# Side-chain replacements in a nanobody against a Sutterellaceae response regulator receiver domain protein

A helical leucine, offering both its greasy side chain and its backbone to the binder, marked the nanobody's site on the target, a response regulator receiver domain protein from Sutterellaceae. All structures and effects on binding described here were computed, and none was measured.

Target sequence: MPNSEIKVLVRIVDDDSDLRAAIRFLLESEGWEVADYYSAADFLLNDDPEIPGCLILDVRMPEMTGIELQGELKQHLRQIPIVFLSAHGDIEMAVKTLHEGAVDFLTKPVQEDKLVPVISRAVKLDLIKRGLSFDHEEIKERYKELTERETQIVSLLIKGLLNREIGERLGISTRTVEVHRARAFKKLQVHTISELIQSAHAAED

Starting nanobody (VHH): QLQLVESGGGLVQAGGSMRLSCAASRNIDGFIVGWHRQAPGKQRELVAKILSSATYYADSVKGRFTISRDNTKNTVYLQMNSLKVEDTAVYYCAANLLTRKNDYWGQGTQVTVSS

A model of the two together, with the target as the first chain:
């Protein structure tokens, strides 16, 4: 998770006030900040789009449904990650919402052990999209693409060794270090030592 | 940039009706457009908002005021019916994109409701 300086908000949109209260209580007990909205219009018109997080969205609501809200957000380029809730599992509806870009589709009654991990993942996706966090799994996959030599060089670069010093330690020329370094940077999609260090922190278990 | 110009304000008797217009300098598709008001000595408050078919009204005006838009004219309207002395205020048009809080504001139009 990013530093505590980054405010994150989990939104709940559902016309059922008892359900909103239950989900709010659950999420707040797990340390999430929550805002709830009684309708799609309430959310659409009144939510602060600059606060990262996600949207827990009921499928069926009066006036504007959750699926219609998803469409409005997409049409107007609001890229908040959405987790749908439905009173009854509907495979066709689930496929449609996921095809339209929803993070997940869960059935009611909401189980803590299924909802909380999905919320964590949805929030992480939003932070990544906003440039506030790295994709931990994607970074780990990039590190797996490094050769053994590239991995050695990256570890020494992080420790602050110069290319010449790396070459001396590994028994290879400075030019050979530069070639491996360039290949590693391309694979890791970084351009500076600072970015490399940040990438290494994101890859740690 | 977006410029907003309000019109339609003035003096009206309690119980009467008035329609405010907010003309935008360009296409307002994709903008949440709303009306706010500020009575003397009070903080500015939201009156109504609209985006596409979605509308929102403050409790104090529900059933009396109607917000609408005409995208072909880049204009948002506030129809105010059953006006009360408490509705006396400067009314401001405001707009923002759904993706950001960056508001654009008009200069306001005075509405005075006399008893």
């Amino acid at each position: 998770m990013p530093n505590s300086e980054i405010k994150v908000l989990v939104r709940i949109v559902d016309d059922d006030s008892d359900l909103r209260a239950a989900i709010r209580f659950l999420l707040e007990s797990e340390g999430w900040e929550v805002a709830d909205y009684y309708s799609a219009a309430d959310f659409l018109l009144n939510d602060d789009p600059e606060i990262p997080g996600c949207l827990i969205l009921d499928v069926r609501m009066p006036e504007m449904t959750g699926i219609e809200l998803q469409g409005e957000l997409k049409q107007h380029l609001r890229q908040i990650p959405i987790v749908f809730l439905s009173a009854h599992g509907d495979i066709e509806m689930a496929v449609k919402t996921l095809h339209e870009g929803a993070v997940d589709f869960l059935t009611k009654p909401v189980q803590e052990d299924k909802l909380v991990p999905v919320i964590s993942r949805a929030v992480k996706l939003d932070l990544i999209k906003r440039g506030l966090s790295f994709d931990h799994e994607e970074i780990k996959e990039r590190y797996k693409e490094l050769t053994e030599r590239e991995t050695q060089i990256v570890s020494l670069l992080i420790k602050g060794l110069l290319n010449r010093e790396i070459g001396e330690r590994l028994g290879i020329s400075t030019r050979t270090v530069e070639v491996h370094r360039a290949r590693a940077f391309k694979k890791l999609q970084v351009h500076t030592i600072s970015e490399l260090i940040q990438s290494a922190h994101a890859a740690e278990d | 940039q977006l410029q907003l110009v309000e019109s339609g304000g003035g003096l009206v008797q309690a119980g009467g009706s008035m329609r405010l217009s907010c003309a935008a300098s360009r296409n307002i598709d994709g903008f949440i457009v709303g009306w706010h008001r500020q009575a003397p000595g009070k903080q500015r408050e939201l009156v109504a908002k609209i985006l596409s078919s979605a509308t929102y009204y403050a409790d104090s005006v529900k059933g009396r005021f109607t917000i609408s838009r005409d995208n072909t004219k880049n204009t948002v309207y506030l129809q105010m019916n059953s006006l009360k002395v408490e509705d006396t205020a400067v009314y401001y048009c405001a707009a923002n994109l759904l993706t950001r809080k960056n508001d654009y504001w008009g200069q306001g139009t005075q509405v005075t409701v006399s008893s």

Residues were numbered sequentially along each chain, without an antibody numbering scheme. In the starting model that leucine, target Leu45, was met by binder Ile32 from CDR1 and by Lys49 and Ala54 from CDR2. Binder Leu51 and Leu98 rested against target Leu44 and His76, while CDR3 reached an acidic target loop containing Asp48 and Glu50. Each mutant was built on, and compared with, the best design so far, called the incumbent.

## 1. Y56E

The first mutant carried Y56E in CDR2, where Tyr56 had leaned against target Asn46. Predicted binding was improved, and the replacement was kept. Glu56 formed a hydrogen bond to Asn46, and binder Lys49 gained one to the same residue. These polar contacts probably outweighed any cost of placing a carboxylate near target Asp42.

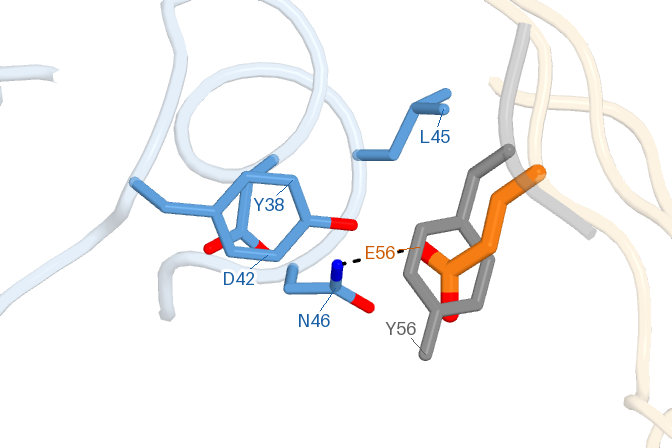
Y56E is shown with the old side chain in gray, the new one in orange, and target Tyr38, Asp42, Leu45 and Asn46 in blue. The close-ups each come from a single predicted structure, whose polar contacts are dashed; the text follows the consensus of the predictions, so the two can differ.

## 2. T99A and K101R

T99A and K101R were made together in CDR3. Thr99 had contacted target Arg78, while Lys101 had lain against target Asp48 and Glu50, with a backbone hydrogen bond to the latter. The pair was predicted to be harmful and was dropped. Ala99 only grazed the target, and Arg101 retained just the backbone bond. Lost side-chain packing was a plausible cause, but neither replacement could be blamed individually.

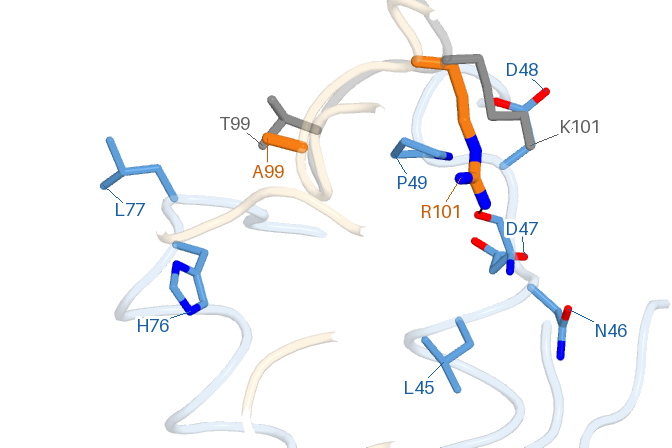
T99A and K101R are shown with target residues including Asp48, Pro49, His76 and Leu77.

## 3. I32V

I32V shortened a CDR1 side chain that had rested on target Leu45. Predicted binding was greatly reduced, so Ile32 stayed. Valine made only glancing contact with target Leu44 and Leu45. Although it is also hydrophobic and branched, it apparently lacked the reach to pack closely.

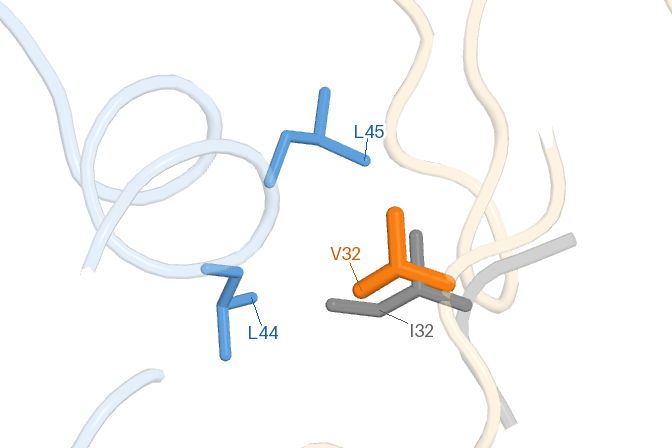
I32V is shown beside target Leu44 and Leu45.

## 4. I32Y

I32Y exchanged the same isoleucine, the neighbor of target Leu45, for an aromatic residue. This was predicted to be very harmful, and the incumbent stood. The mutant could not be placed reliably on the target, leaving its contacts unknown. Together with valine, it suggested a space suited to isoleucine's particular size and shape.

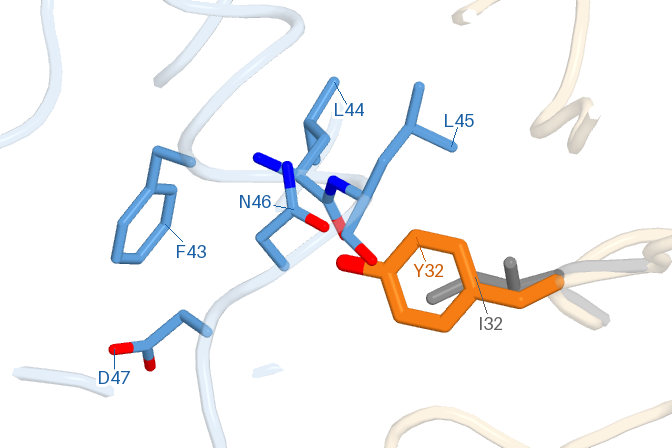
I32Y is laid onto the earlier design's pose, with target Phe43 through Asp47.

## 5. S52E

In CDR2, S52E replaced a serine that had been hydrogen-bonded to target Glu72. A large reduction in predicted binding followed, and serine was retained. No dependable bound arrangement emerged. Exchanging a small hydrogen-bond donor for a longer, negatively charged side chain was probably unfavorable beside an acidic partner.

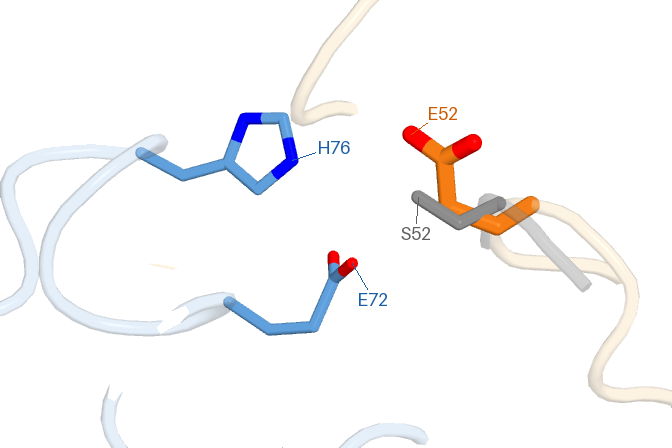
S52E is shown with target Glu72 and His76.

## 6. A54L

A54L enlarged a CDR2 residue that had sat against target Ala41 and Leu45. The replacement was predicted to be strongly harmful and was discarded. Leu54 still contacted Ala41 but no longer Leu45, and binder Ser52 lost its hydrogen bond to target Glu72. The extra bulk may have pushed CDR2 out of a close fit with the helix.

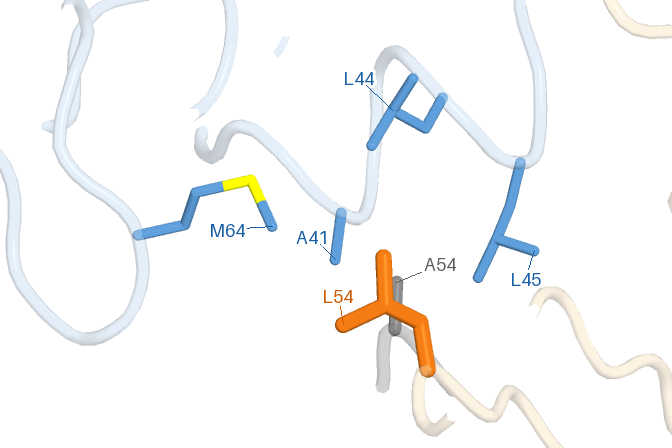
A54L is shown among target Ala41, Leu44, Leu45 and Met64.

## 7. N102F

Asn102 of CDR3, changed by N102F, had only brushed target Glu50. Predicted binding was sharply reduced, and the incumbent remained. Phe102 made no lasting contact with the target. The contacts did not explain so large an effect, although a change in CDR3 conformation was possible.

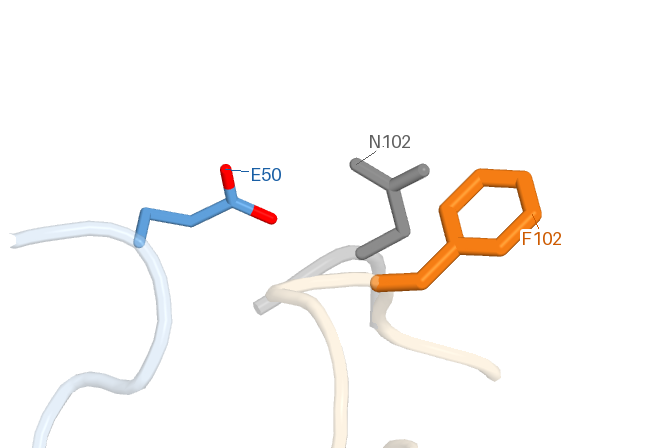
N102F is shown with target Glu50.

## 8. L98T

L98T altered the CDR3 leucine that had nestled against target Leu44, His76 and Arg78. With predicted binding greatly reduced, this mutant was set aside. Its position on the target was uncertain. Threonine, being shorter and more polar, probably could not cover the surface offered by Leu44, the histidine ring and the arginine's hydrocarbon stem.

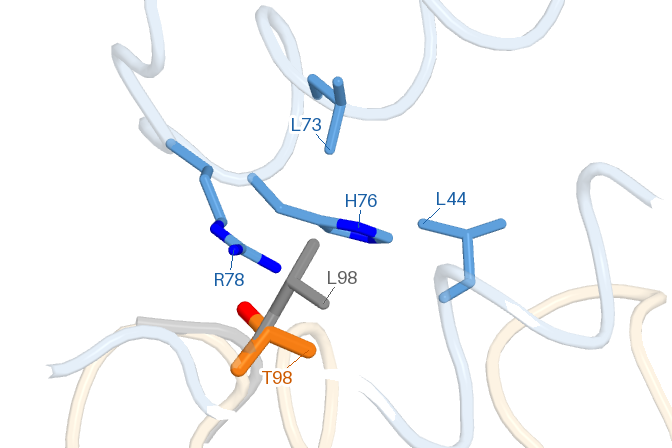
L98T is shown with target Leu44, Leu73, His76 and Arg78.

## 9. E56Q

E56Q neutralized the CDR2 glutamate that had bonded to target Asn46 while lying near target Asp42. It was predicted to be helpful, and the mutant became the incumbent. Gln56 preserved the hydrogen bond without bringing like charges together. Relief of repulsion may have contributed, at least in this sequence background.

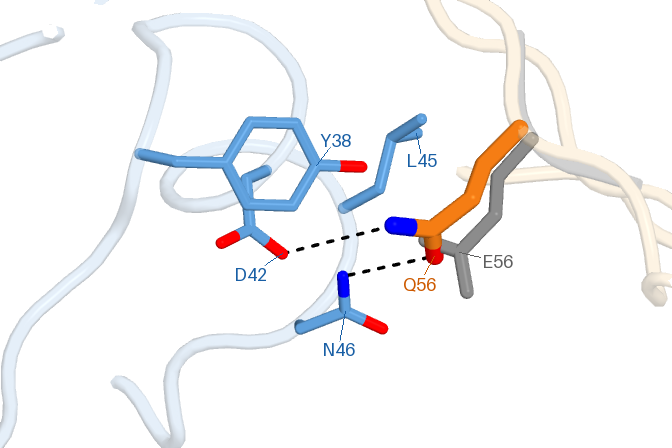
E56Q is shown with target Tyr38, Asp42, Leu45 and Asn46.

## 10. T55I

T55I changed a CDR2 threonine that had made marginal contact with target Ala41 and Leu45. Predicted binding was essentially unchanged, and the incumbent kept Thr55. Isoleucine merely skimmed Leu45, so its added hydrophobic surface probably found little to bury itself against.

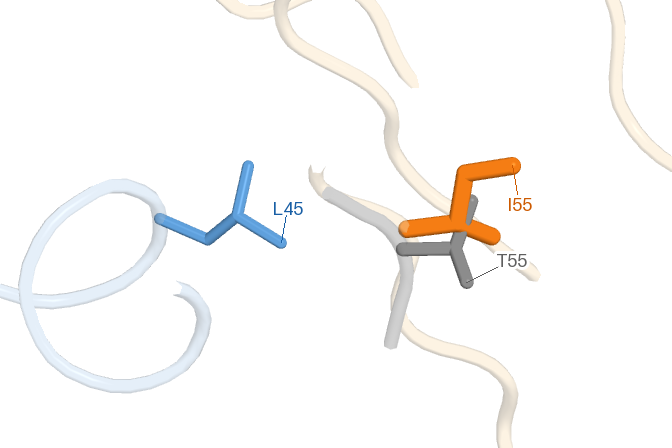
T55I is shown beside target Leu45.

## 11. K49T and K101H

This mutant combined K49T in CDR2 with K101H in CDR3. Lys49 had lain along target Leu45, hydrogen-bonding to its backbone and to target Asn46. Lys101 had contacted target Asp48 and Pro49 and made a backbone hydrogen bond to Glu50. The combination was predicted to be very harmful and was not carried forward. Modelling gave no trustworthy complex. Losing the reach and positive charge of the lysines might have mattered on this acidic surface, but their contributions could not be separated.

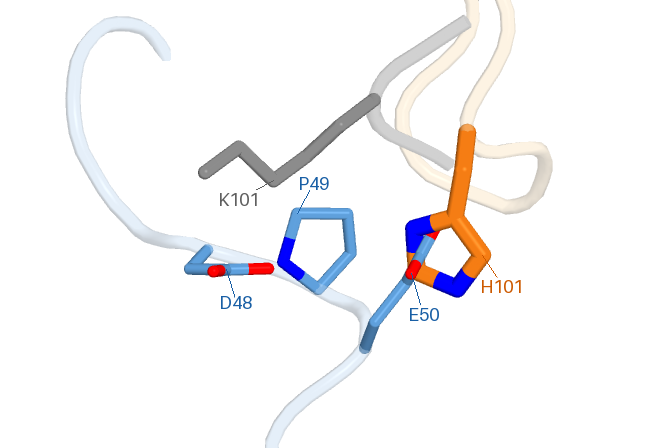
K101H is laid onto the earlier design's pose, with target Asp48, Pro49 and Glu50.

## 12. G30S

G30S added a side chain in CDR1, where glycine had scarcely reached target His76. Predicted binding was improved, and Ser30 joined the incumbent. The serine lay against His76 and hydrogen-bonded to it, while binder Leu51 also gained packing against that histidine. A small hydroxyl group seemed well suited to engage the ring without crowding its other partners.

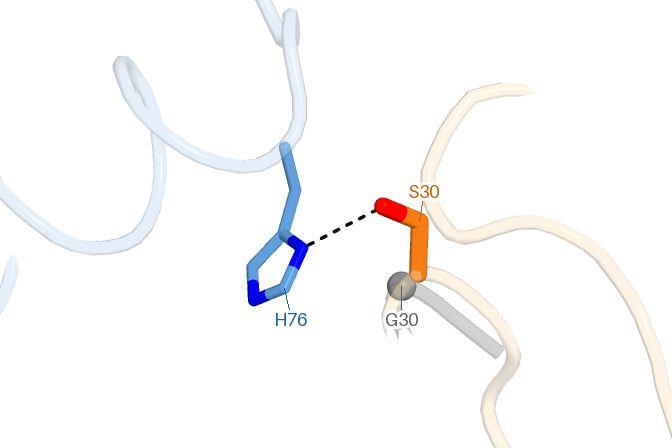
G30S is shown beside target His76.

## 13. N96R and K101R

N96R and K101R both introduced arginine into CDR3. Asn96 had lacked any persistent target contact. Lys101 had touched target Asp48 and Pro49, with a salt bridge to Asp48 and a backbone hydrogen bond to Glu50. Together the replacements were predicted to be helpful, and both were kept.

Arg101 maintained the salt bridge and backbone bond and now rested against Glu50, whereas Arg96 lightly brushed target Leu45, Asp47 and Pro49. Extra positive charge near the acidic loop was a possible reason. Neither replacement was tested alone, and K101R had also been part of the less favorable mutant 2, so the credit belonged to the pair.

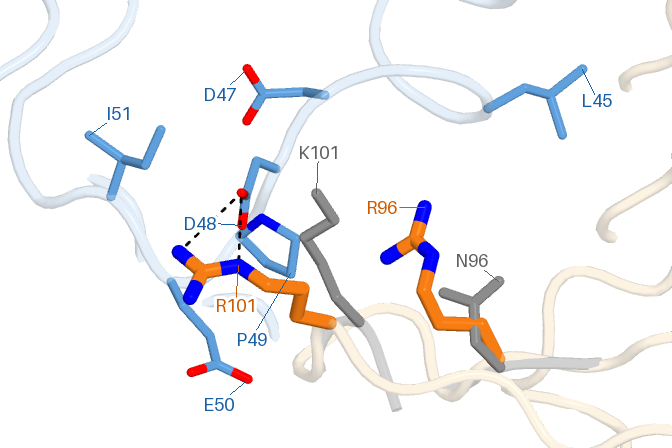
N96R and K101R are shown with target Leu45 and Asp47 through Ile51.

## 14. Q56E

Q56E returned glutamate to the position where glutamine had bonded to target Asn46. The replacement was predicted to be harmless but offered no gain, so Gln56 stayed. Glu56 kept the hydrogen bond and again lay near target Asp42. Glutamine's earlier advantage thus appeared to depend on the surrounding sequence, while the bond to Asn46 was common to both residues.

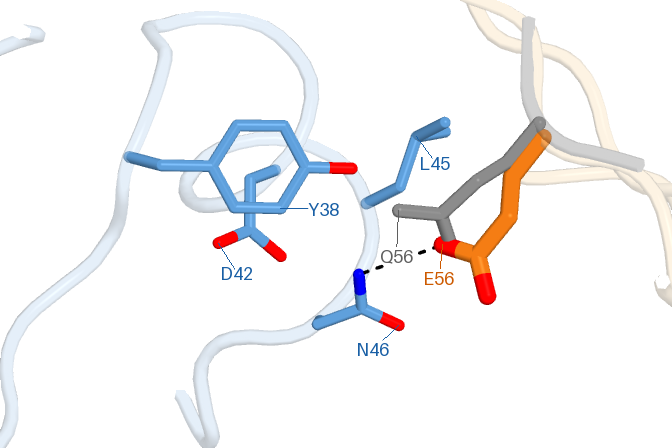
Q56E is shown with target Tyr38, Asp42, Leu45 and Asn46.

## 15. D29H

In CDR1, D29H replaced an aspartate that had been in faint contact with target His76. This left predicted binding about unchanged, and Asp29 was retained. His29 hydrogen-bonded to target Gln75 and settled against His76. The contacts did not explain why these additions brought no benefit.

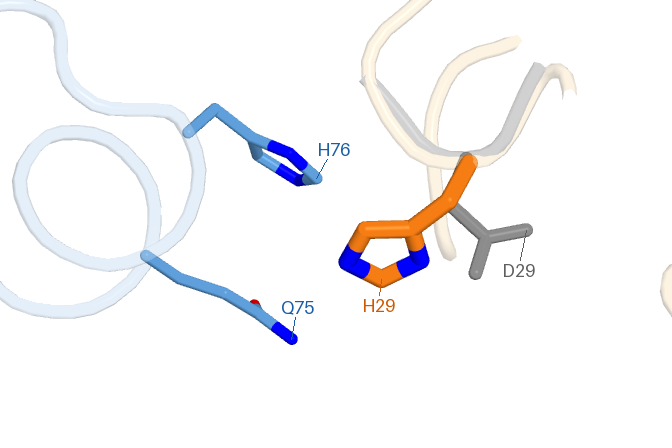
D29H is shown with target Gln75 and His76.

## 16. S52E

S52E was made again, now in an incumbent whose Ser52 had hydrogen bonds to both target Glu72 and His76. Predicted binding was reduced, though less severely than in mutant 5, and serine remained. Glu52 bonded to target Gln75 and His76 and leaned on the histidine, but its charge sat close to Glu72. Repulsion and the lost bond to Glu72 probably outweighed the new contacts.

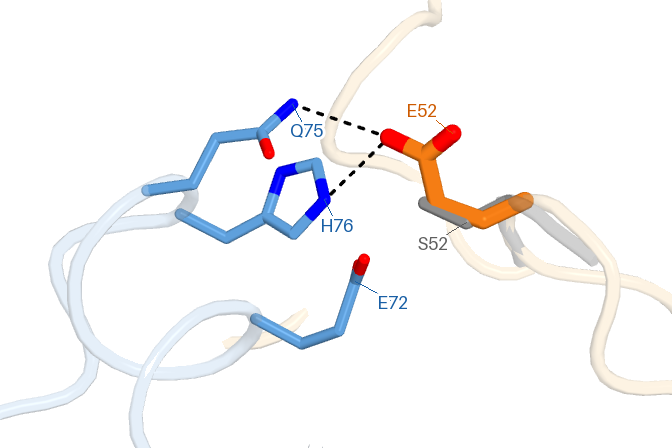
S52E is shown with target Glu72, Gln75 and His76.

## The final design and what the target favored

Mutant 13 ranked highest in the series. It differed from the start by G30S, Y56Q, N96R and K101R, and its predicted binding was greatly improved, with a confidently modelled interface.

Final nanobody: QLQLVESGGGLVQAGGSMRLSCAASRNIDSFIVGWHRQAPGKQRELVAKILSSATQYADSVKGRFTISRDNTKNTVYLQMNSLKVEDTAVYYCAARLLTRRNDYWGQGTQVTVSS

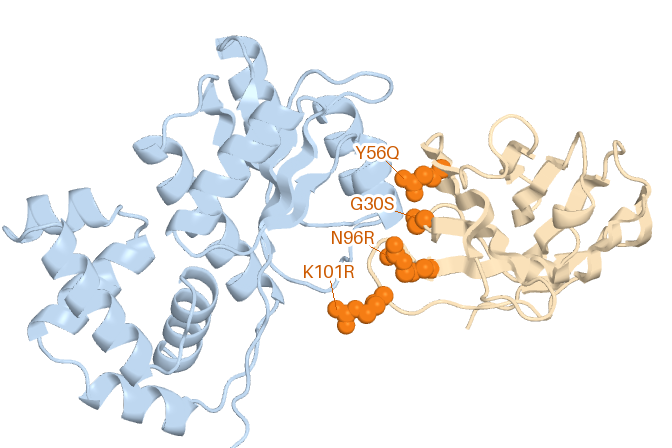
The whole final complex is shown with the target in pale blue, the binder in pale orange, and side chains that differ from the start as orange spheres.

The predictions favored a closely fitted hydrophobic center over target Leu44 and Leu45, built from binder Ile32, a small Ala54 and Leu98, alongside Leu51, which was never varied. Around it they favored hydrogen-bonding side chains: binder Ser30 for target His76, Ser52 for target Glu72 and His76, and glutamine or, in the final background, glutamate at position 56 for target Asn46. Long basic residues completed the best model, with binder Lys49 at target Leu45 and Asn46, Arg101 at target Asp48 and Glu50, and Arg96 nearby, although these positions were changed only in pairs.

The predictions argued against shrinking or enlarging binder Ile32, adding bulk at Ala54, making Leu98 short and polar, placing an acid at position 52, or putting phenylalanine at position 102. The replacements tried at the peripheral binder positions 29 and 55 made little difference.